The target is a PsbP C-terminal domain-containing protein from Methanobrevibacter.

Target sequence: MKTFNTGKITFEYPIEWDVEKADILSNPDCIATLSKGQDNLINAVMFPTATNLDDYKIFMEDAITDDGGVIIASDFIQIAGKDAIKLHANMDTPEINFDIHTYVFIEKGDIYIFELRTLDISGESEREFKNIVSTFEILK

Starting nanobody, numbered sequentially along the chain: EVQLVESGGGLVQPGRSLTLSCAASGFILSTDPMGWYRQAPGKQRELVAAIFYYRTYYADSVKGRFTISRDNAKNSIYLQMNSLRPEDTALYYCAAVDLLLNEEYWGQGTQVTVSS

Predicted complex (target, then binder):
């Protein structure tokens, strides 16, 4: 197990996941990109917001369906000791079919988004992702 | 495979406005990065503006003058350039990233020239 720490947030992840900073568009809000093989990508993003979880859930659902995705589940949950949105969607594009699993937190005017994109249909990558997100802590 | 085609470049006088367009052929998630870079002769390519996860980002040199927008229905982004200056003269490139496939896409560029 490895610890990711920015001084603002921490989470733990298995050694099989590689941390990657391949965003070429100079995005200061991207905290981390993690990959396991070619089939799994996690994006962690954080930025200030005036929205709340109720409004963001609707926004996120609309964004998925506008991209042609199908929402499989969208719920309010508790994870990592915090209120969160959990969304599961499928994207079927001409090039690739994949699942999206997203956890969203809003704490003290900041939004934190963890998104897994995966080709793994066995459920293993989703379980690992849930375990990673369950270790999420906001410092200070 | 995604291809990006820029349009809207041209010759304009200082202080005038111009809108650049970039159309993508192929699918790009609305949350994946798209943006504009520019390169003046003899200079390194620099980021001008980008959209990632519905957030907009601007180089300091263009803040308040340029506005990026994204129209997902048209699979396109735009750059509204107001109060143009001679130092904005450059070849402007559209770029996109498919984060899942780890692929970068670049257009061929459109020339913007700001001169009297």
């Amino acid at each position: 197990m490895k610890t990711f720490n920015t001084g603002k947030i921490t989470f733990e992840y298995p050694i099989e996941w590689d941390v990657e900073k391949a965003d070429i568009l100079s995005n200061p809000d991207c905290i981390a990109t993690l990959s396991k093989g070619q089939d799994n990508l996690i994006n962690a993003v954080m930025f200030p917001t005036a929205t709340n979880l109720d409004d963001y859930k609707i926004f996120m659902e609309d964004a998925i369906t506008d991209d042609g995705g199908v929402i499989i589940a969208s719920d309010f949950i508790q994870i990592a000791g915090k209120d969160a949105i959990k969304l599961h969607a499928n994207m079927d594009t001409p090039e690739i079919n994949f699942d999206i699993h997203t956890y969203v937190f809003i704490e003290k005017g900041d939004i934190y988004i963890f998104e897994l994109r995966t080709l793994d249909i066995s459920g293993e990558s989703e379980r690992e992702f849930k375990n990673i997100v369950s270790t999420f802590e906001i410092l200070k | 495979e995604v291809q990006l085609v820029e349009s809207g470049g041209g010759l304009v006088q200082p202080g005038r406005s111009l809108t650049l367009s970039c159309a993508a052929s192929g699918f790009i998630l609305s949350t994946d990065p798209m943006g504009w870079y520019r390169q003046a002769p003899g200079k390194q390519r620099e980021l001008v503006a980008a959209i990632f996860y519905y957030r907009t980002y601007y180089a300091d040199s263009v803040k308040g003058r340029f506005t990026i927008s994204r129209d997902n229905a048209k699979n396109s982004i735009y750059l509204q350039m107001n109060s143009l200056r001679p130092e904005d003269t450059a070849l402007y490139y559209c770029a996109a990233v498919d984060l899942l496939l780890n692929e970068e896409y670049w257009g061929q560029g459109t020339q913007v020239t700001v001169s009297s």

Every structure and every judgment of binding here comes from computation rather than from measurement.

The first design changes binder Arg55 to Pro in CDR2, where the arginine forms a salt bridge with target Asp29 and rests against Phe47. The change is computed to be strongly unfavorable. No reliable binding pose emerges, perhaps because proline both removes those contacts and constrains the loop. The starting nanobody remains the reference, the best design so far and the one on which changes are made.

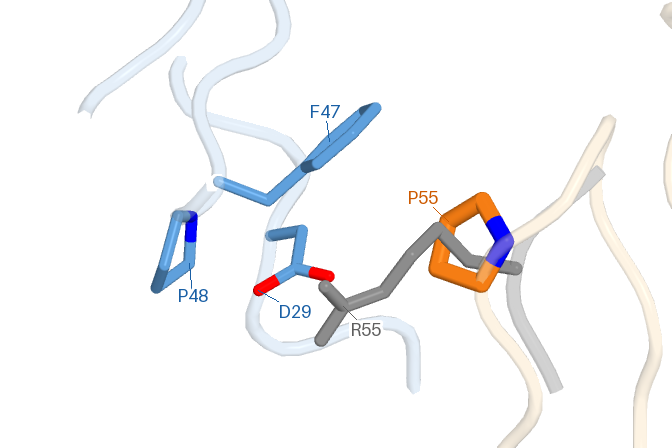
Arg55 to Pro, overlaid on the reference pose near target Asp29 and Phe47, with the old side chain gray, the new one orange and target residues blue. Here and below, any dashes link polar atoms that lie close in one sampled model; the text goes by what most predictions agree on, which may be fewer bonds.

Next, binder Tyr57 to Glu in CDR2 is paired with Leu99 to Ser in CDR3. Tyr57 hydrogen-bonds to target Asn27 and lies against Pro28, while Leu99 grazes target Leu41, Asn43 and Arg117. The pair is expected to hurt badly and is dropped. The binder cannot be placed with confidence, so there are no new contacts to explain the loss.

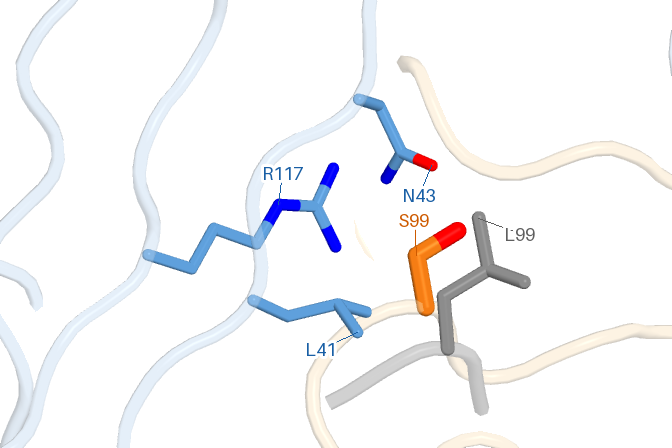
Leu99 to Ser beside target Leu41, Asn43 and Arg117.

In CDR3, Leu99 to Arg and Leu100 to Asp replace the loosely engaged leucine and its neighbor, which leans on target Phe98 and Arg117. This design is less likely to bind, by the model. Arg99 pairs with target Asp23 and hydrogen-bonds to Thr33 and Asn43, and Asp100 pairs with target Arg117. These salt bridges may not repay the lost nonpolar packing and the cost of stripping water from charged groups.

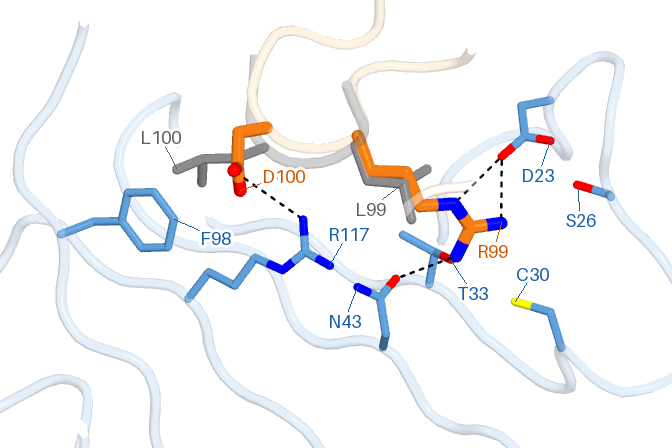
Leu99 to Arg and Leu100 to Asp among target Asp23, Thr33, Asn43, Phe98 and Arg117.

Binder Asp32 to Glu in CDR1 comes with Phe52 to Asn in CDR2. Asp32 forms a salt bridge with target Arg117, and Phe52 contacts target Asn27, Cys30 and Val45. The combination is computed to be unfavorable. Glu32 keeps the bridge, but Asn52 only brushes target Asn27 and the pose shifts. Either the lost ring or the longer acid could be responsible.

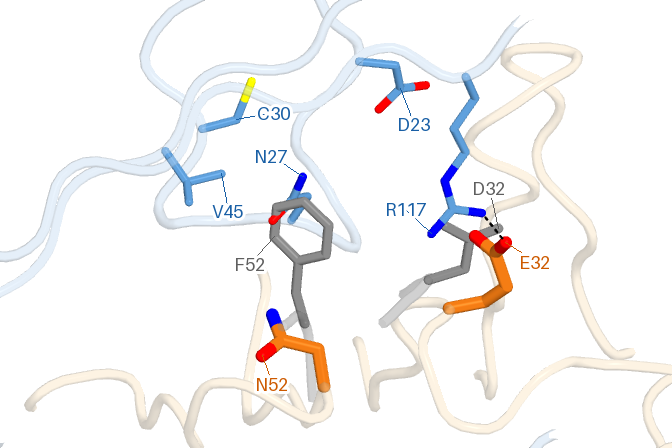
Phe52 to Asn and Asp32 to Glu with target Asn27, Cys30, Val45 and Arg117.

Met34 to Leu in CDR1 and Ala50 to Leu in CDR2 alter two binder residues that just reach target Leu25. Together they are expected to hurt. Leu50 now presses on that leucine, Leu34 makes no lasting contact, and binder Leu29 loses target Met91. Position 34 usually faces a nanobody's core, so a disturbance of CDR1 is one possible cause.

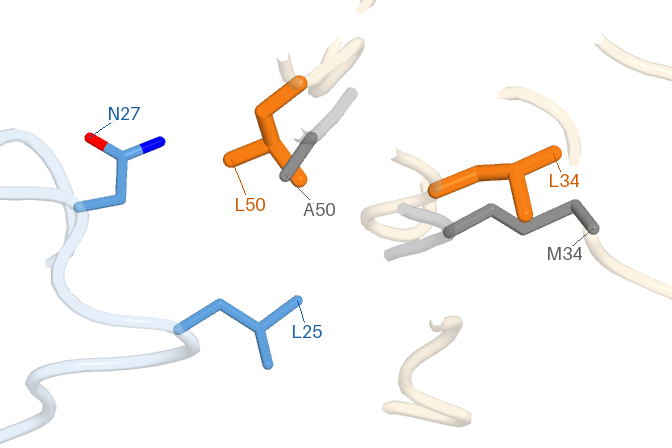
Ala50 to Leu and Met34 to Leu near target Leu25 and Asn27.

Binder Leu99 to Val, alone, shortens the side chain that skims target Leu41, Asn43 and Arg117. The change is computed to be about neutral and is not kept. Val99 settles against target Arg117, and the pose shifts, with CDR1 gaining contact at target Asp67 and losing it at Met91. The gains and losses may simply cancel.

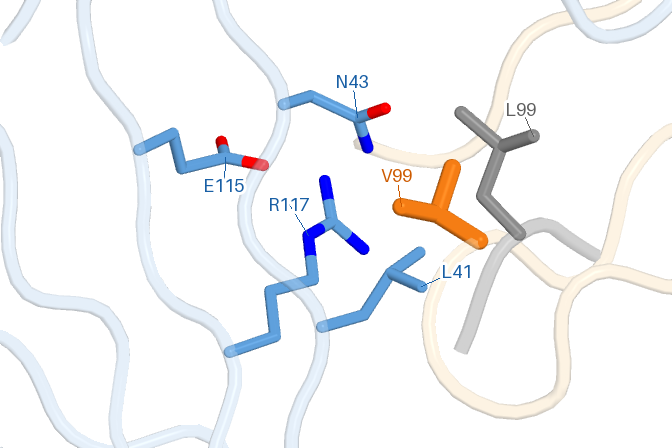
Leu99 to Val beside target Leu41, Asn43 and Arg117.

Still on the starting nanobody, Arg55 to His is combined with Leu99 to Tyr. The arginine engages target Asp29 and Phe47, while the leucine hardly meets the target. This design is more likely to bind, by the model, and becomes the reference. His55 gives up the salt bridge but stays on target Phe47. Tyr99 hydrogen-bonds to target Asp23 and fits against Ile31, Leu41, Asn43 and Arg117. A ring with a polar tip plausibly suits this mixed surface, although the two changes share the credit.

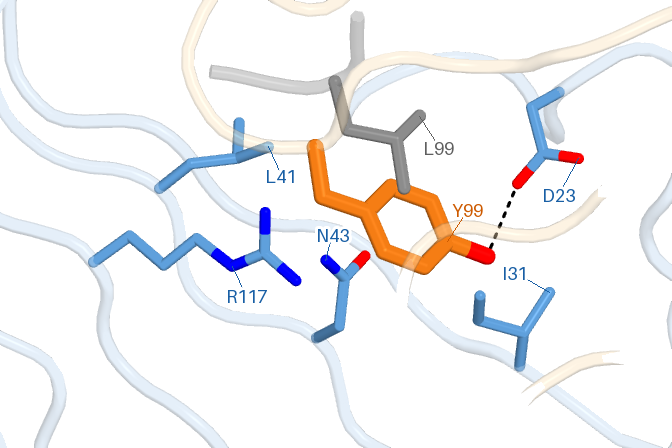
Leu99 to Tyr among target Asp23, Ile31, Leu41, Asn43 and Arg117.

Binder Tyr53 to Ile in CDR2 accompanies Tyr99 to Gly. Tyr53 hydrogen-bonds to target Glu115, and Tyr99 covers the patch beside target Asp23. The result is computed to be unfavorable. Ile53 finds no stable partner, and Gly99 scarcely reaches target Leu41 and Arg117. Each change removes both packing and a hydrogen bond, so both may contribute.

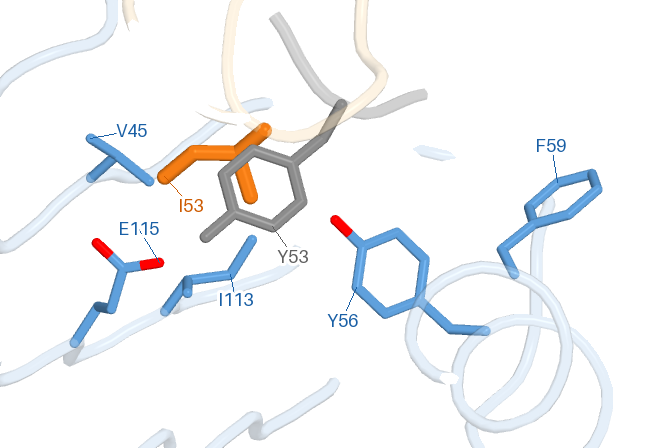
Tyr53 to Ile near target Val45, Ile113 and Glu115.

The next design makes Leu29 to Asp in CDR1 and Tyr53 to Leu. Binder Leu29 sits against target Asp67, Met91 and Phe98, and Tyr53 bonds to target Glu115. These changes are expected to hurt. In a shifted pose, Asp29 retains only target Phe98, and Leu53 meets target Ala63 and Ile64. An acid is probably ill suited to nonpolar and acidic neighbors, and leucine cannot replace the tyrosine's hydrogen bond.

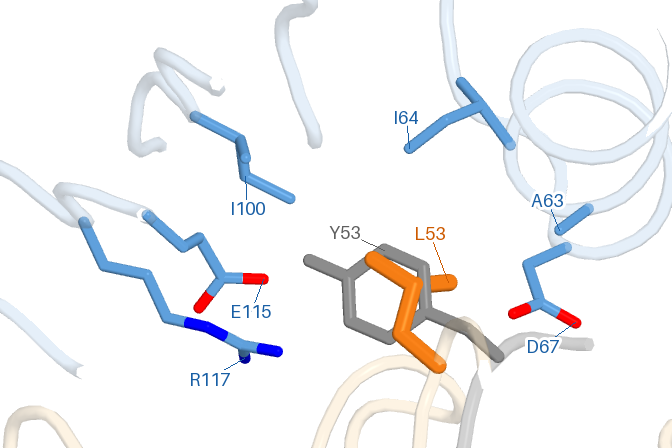
Tyr53 to Leu, with the old binder overlaid on the new pose, near target Ala63, Ile64 and Glu115.

Binder Phe52 to Met replaces a ring that, in the current reference, only grazes target Val45. The change is computed to be favorable and is carried forward. Met52 nestles against target Ser26, Ile31 and Phe47, and binder Tyr99 gains a hydrogen bond to that serine. The flexible nonpolar chain likely follows this surface better than a rigid ring does.

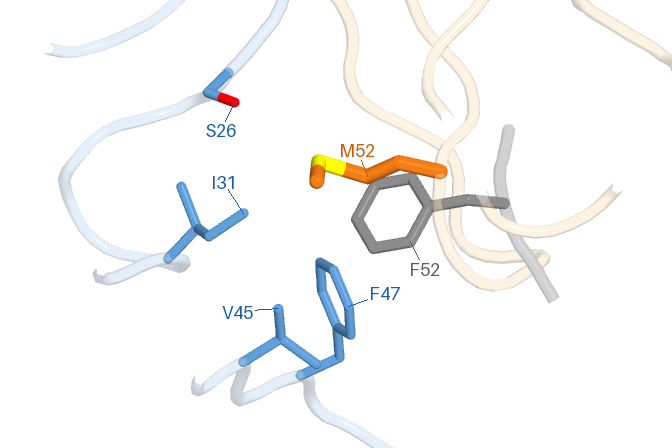
Phe52 to Met among target Ser26, Ile31, Val45 and Phe47.

In CDR3, Leu100 to Met is paired with Glu104 to His. Leu100 contacts target Phe98 and Arg117, and Glu104 lies on target Ile24. The design is much less likely to bind, by the model. Both new residues keep those partners, and Met100 adds target Leu119. Binder Tyr53 loses a hydrogen bond to target Asn43, and binder Tyr99 loses its packing with target Arg117, but the contacts do not readily explain so large a decline.

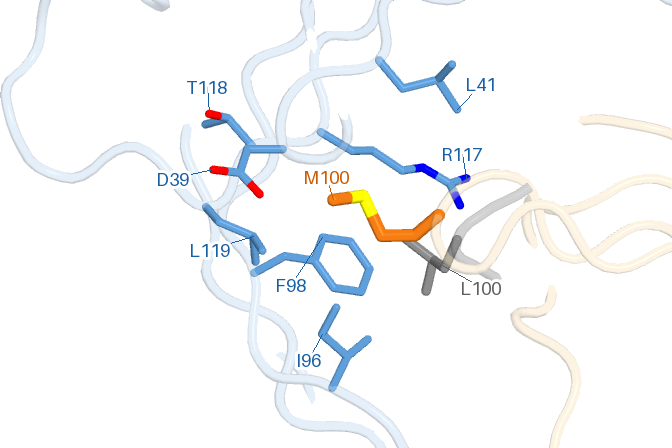
Leu100 to Met near target Phe98, Arg117 and Leu119.

Binder Met52 to Tyr comes with Glu104 to Lys. The methionine touches target Ser26, Ile31 and Phe47, and the glutamate touches target Ile24. This pair is expected to hurt greatly. Tyr52 contacts target Val45, Phe47 and Ile113, and Lys104 adds a salt bridge to target Asp23. Meanwhile binder Tyr53 loses contacts with target Asn43, Val45 and Glu115. The new ring may crowd its neighbor, though the lysine could also be at fault.

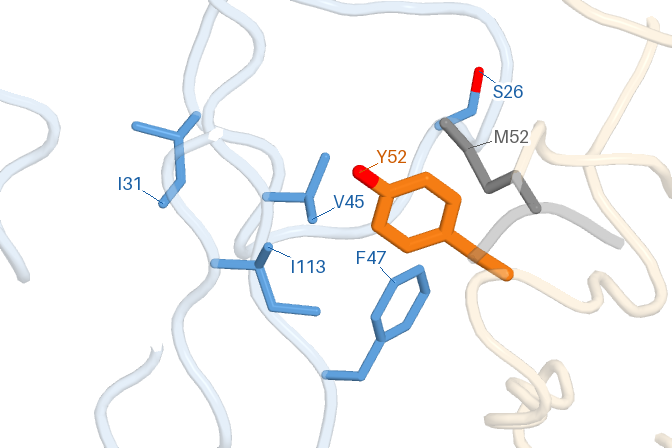
Met52 to Tyr with target Ser26, Ile31, Val45, Phe47 and Ile113.

Thr56 to Pro in CDR2 is joined by Leu101 to Phe in CDR3. Thr56 has no consistent target contact, and Leu101 just brushes target Glu95. The changes are expected to help, and both enter the reference. Phe101 lies against target Glu95 and Ile96, while Pro56 stays off the target. The larger ring may extend the interface and the proline may stiffen its loop, but their effects cannot be separated.

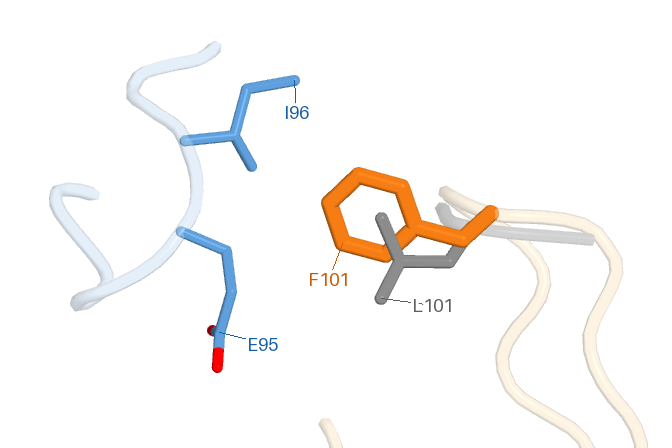
Leu101 to Phe beside target Glu95 and Ile96.

Binder Phe27 to Lys in CDR1 and Glu104 to Phe replace residues resting on target Thr93 and Ile24, respectively. The combination is computed to be highly unfavorable. Lys27 forms a salt bridge with target Asp67, and Phe104 moves to target Asp23. Binder framework residue Tyr37 also leaves target Ile24, switching its hydrogen bond to the backbone of Leu25. A loosened hold on that target loop may be part of the cost.

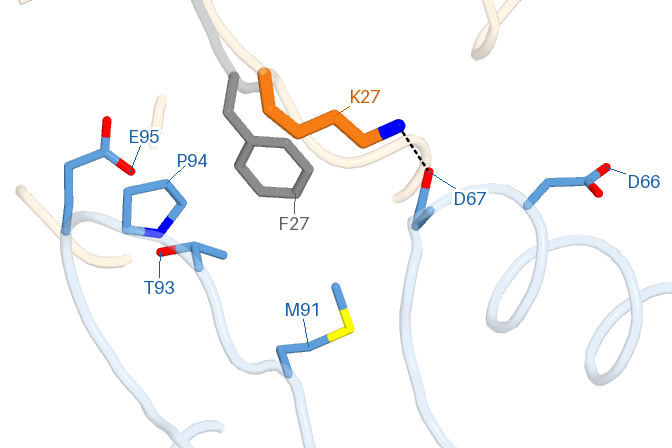
Phe27 to Lys near target Asp67, Met91 and Thr93.

Binder Asp32 to Tyr is a single change at the residue that pairs with target Arg117. By the model, this design is far less likely to bind. Tyr32 only skims target Asn43, Glu115 and Arg117, and binder Thr31 loses its hydrogen bond to the arginine. The salt bridge appears to be an anchor that an uncharged ring cannot replace.

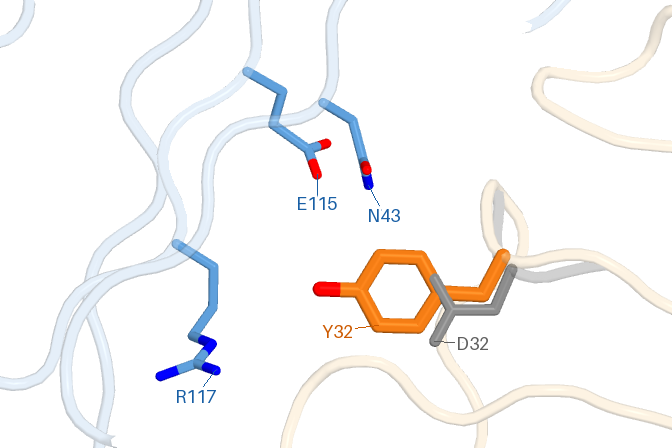
Asp32 to Tyr beside target Asn43, Glu115 and Arg117.

Tyr54 to Gly alters a CDR2 residue that leans on Phe59 and Ala63 in a target helix. It is expected to make little difference, and the reference keeps its tyrosine. Gly54 hardly reaches target Phe59, but binder Tyr53 and His55 gain hydrogen bonds to target Tyr56 and Thr49, respectively. A more flexible loop may compensate for the missing ring.

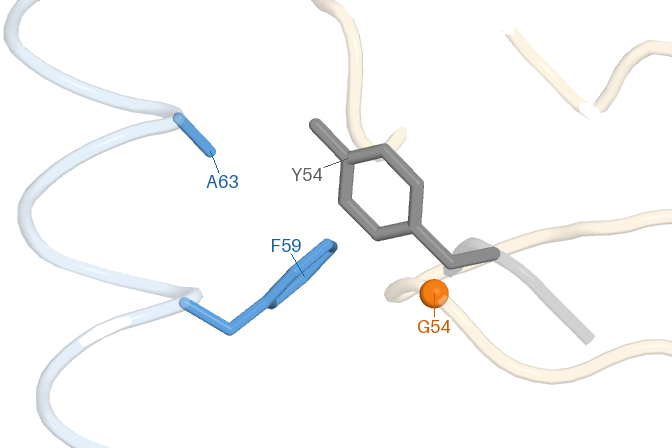
Tyr54 to Gly beside target Phe59 and Ala63.

In CDR3, Phe101 to Tyr is combined with Glu104 to Arg. Phe101 contacts target Glu95 and Ile96, and Glu104 contacts target Ile24. The pair is computed to be very unfavorable. Tyr101 keeps only target Ile96, while Arg104 bridges to target Glu20 and lies on Leu25. Binder Pro33 loses target Leu25, and binder Tyr37 loses target Ile24, suggesting that the arginine may disturb the fit around this loop, though it is not tested alone.

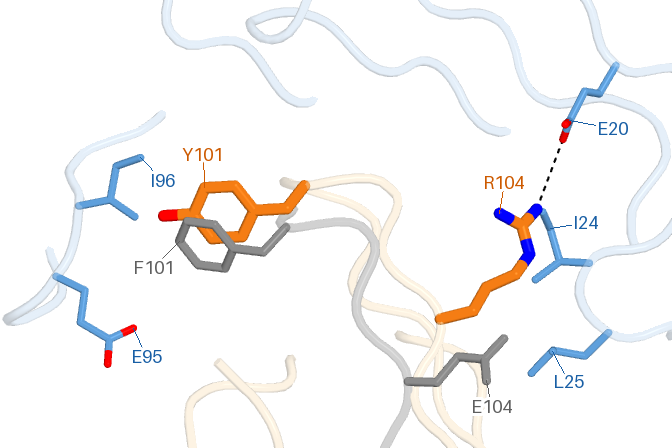
Glu104 to Arg and Phe101 to Tyr with target Glu20, Ile24, Leu25, Glu95 and Ile96.

The best design overall carries Phe52 to Met, Arg55 to His, Thr56 to Pro, Leu99 to Tyr and Leu101 to Phe. By the model it is far more likely to bind than the starting nanobody, and its interface is predicted with confidence.

Final sequence: EVQLVESGGGLVQPGRSLTLSCAASGFILSTDPMGWYRQAPGKQRELVAAIMYYHPYYADSVKGRFTISRDNAKNSIYLQMNSLRPEDTALYYCAAVDYLFNEEYWGQGTQVTVSS

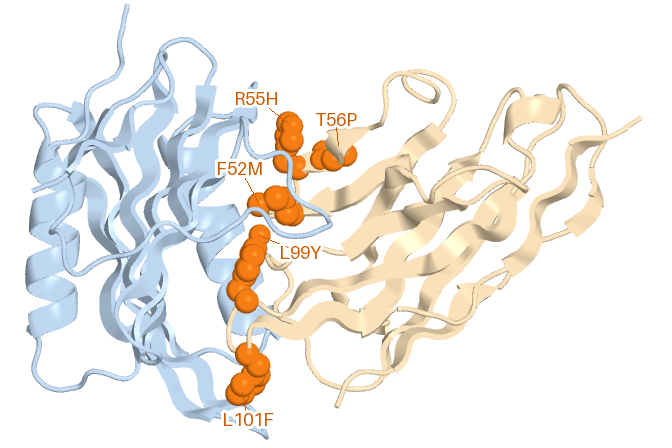
The final complex, with the target pale blue, the binder pale orange and side chains that differ from the start as orange spheres.

The predictions favor a binder that surrounds target Arg117, with an acid at binder position 32, a hydrogen bond from Thr31, and leucines at 29 and 100 that also cover target Phe98. They favor tyrosines at binder positions 53 and 99, whose rings pack while bonding to target Glu115 and Asp23, and a flexible methionine at 52. Binder Phe101 adds contact at target Ile96, while binder Pro33, Tyr37, Val97, Glu104 and Trp106 enclose target Ile24 and Leu25. Single changes support Asp32 and Met52 and suggest that the ring at 54 is dispensable. The other preferences rest on paired changes or on contacts alone.

The predictions argue against proline at binder position 55 and against trading packed side chains for charged ones, since every design whose new residue adds a salt bridge fares worse. They also favor keeping binder Glu104: each design that replaces it is computed to be strongly unfavorable, although a second change is always present and the contacts do not fully explain why.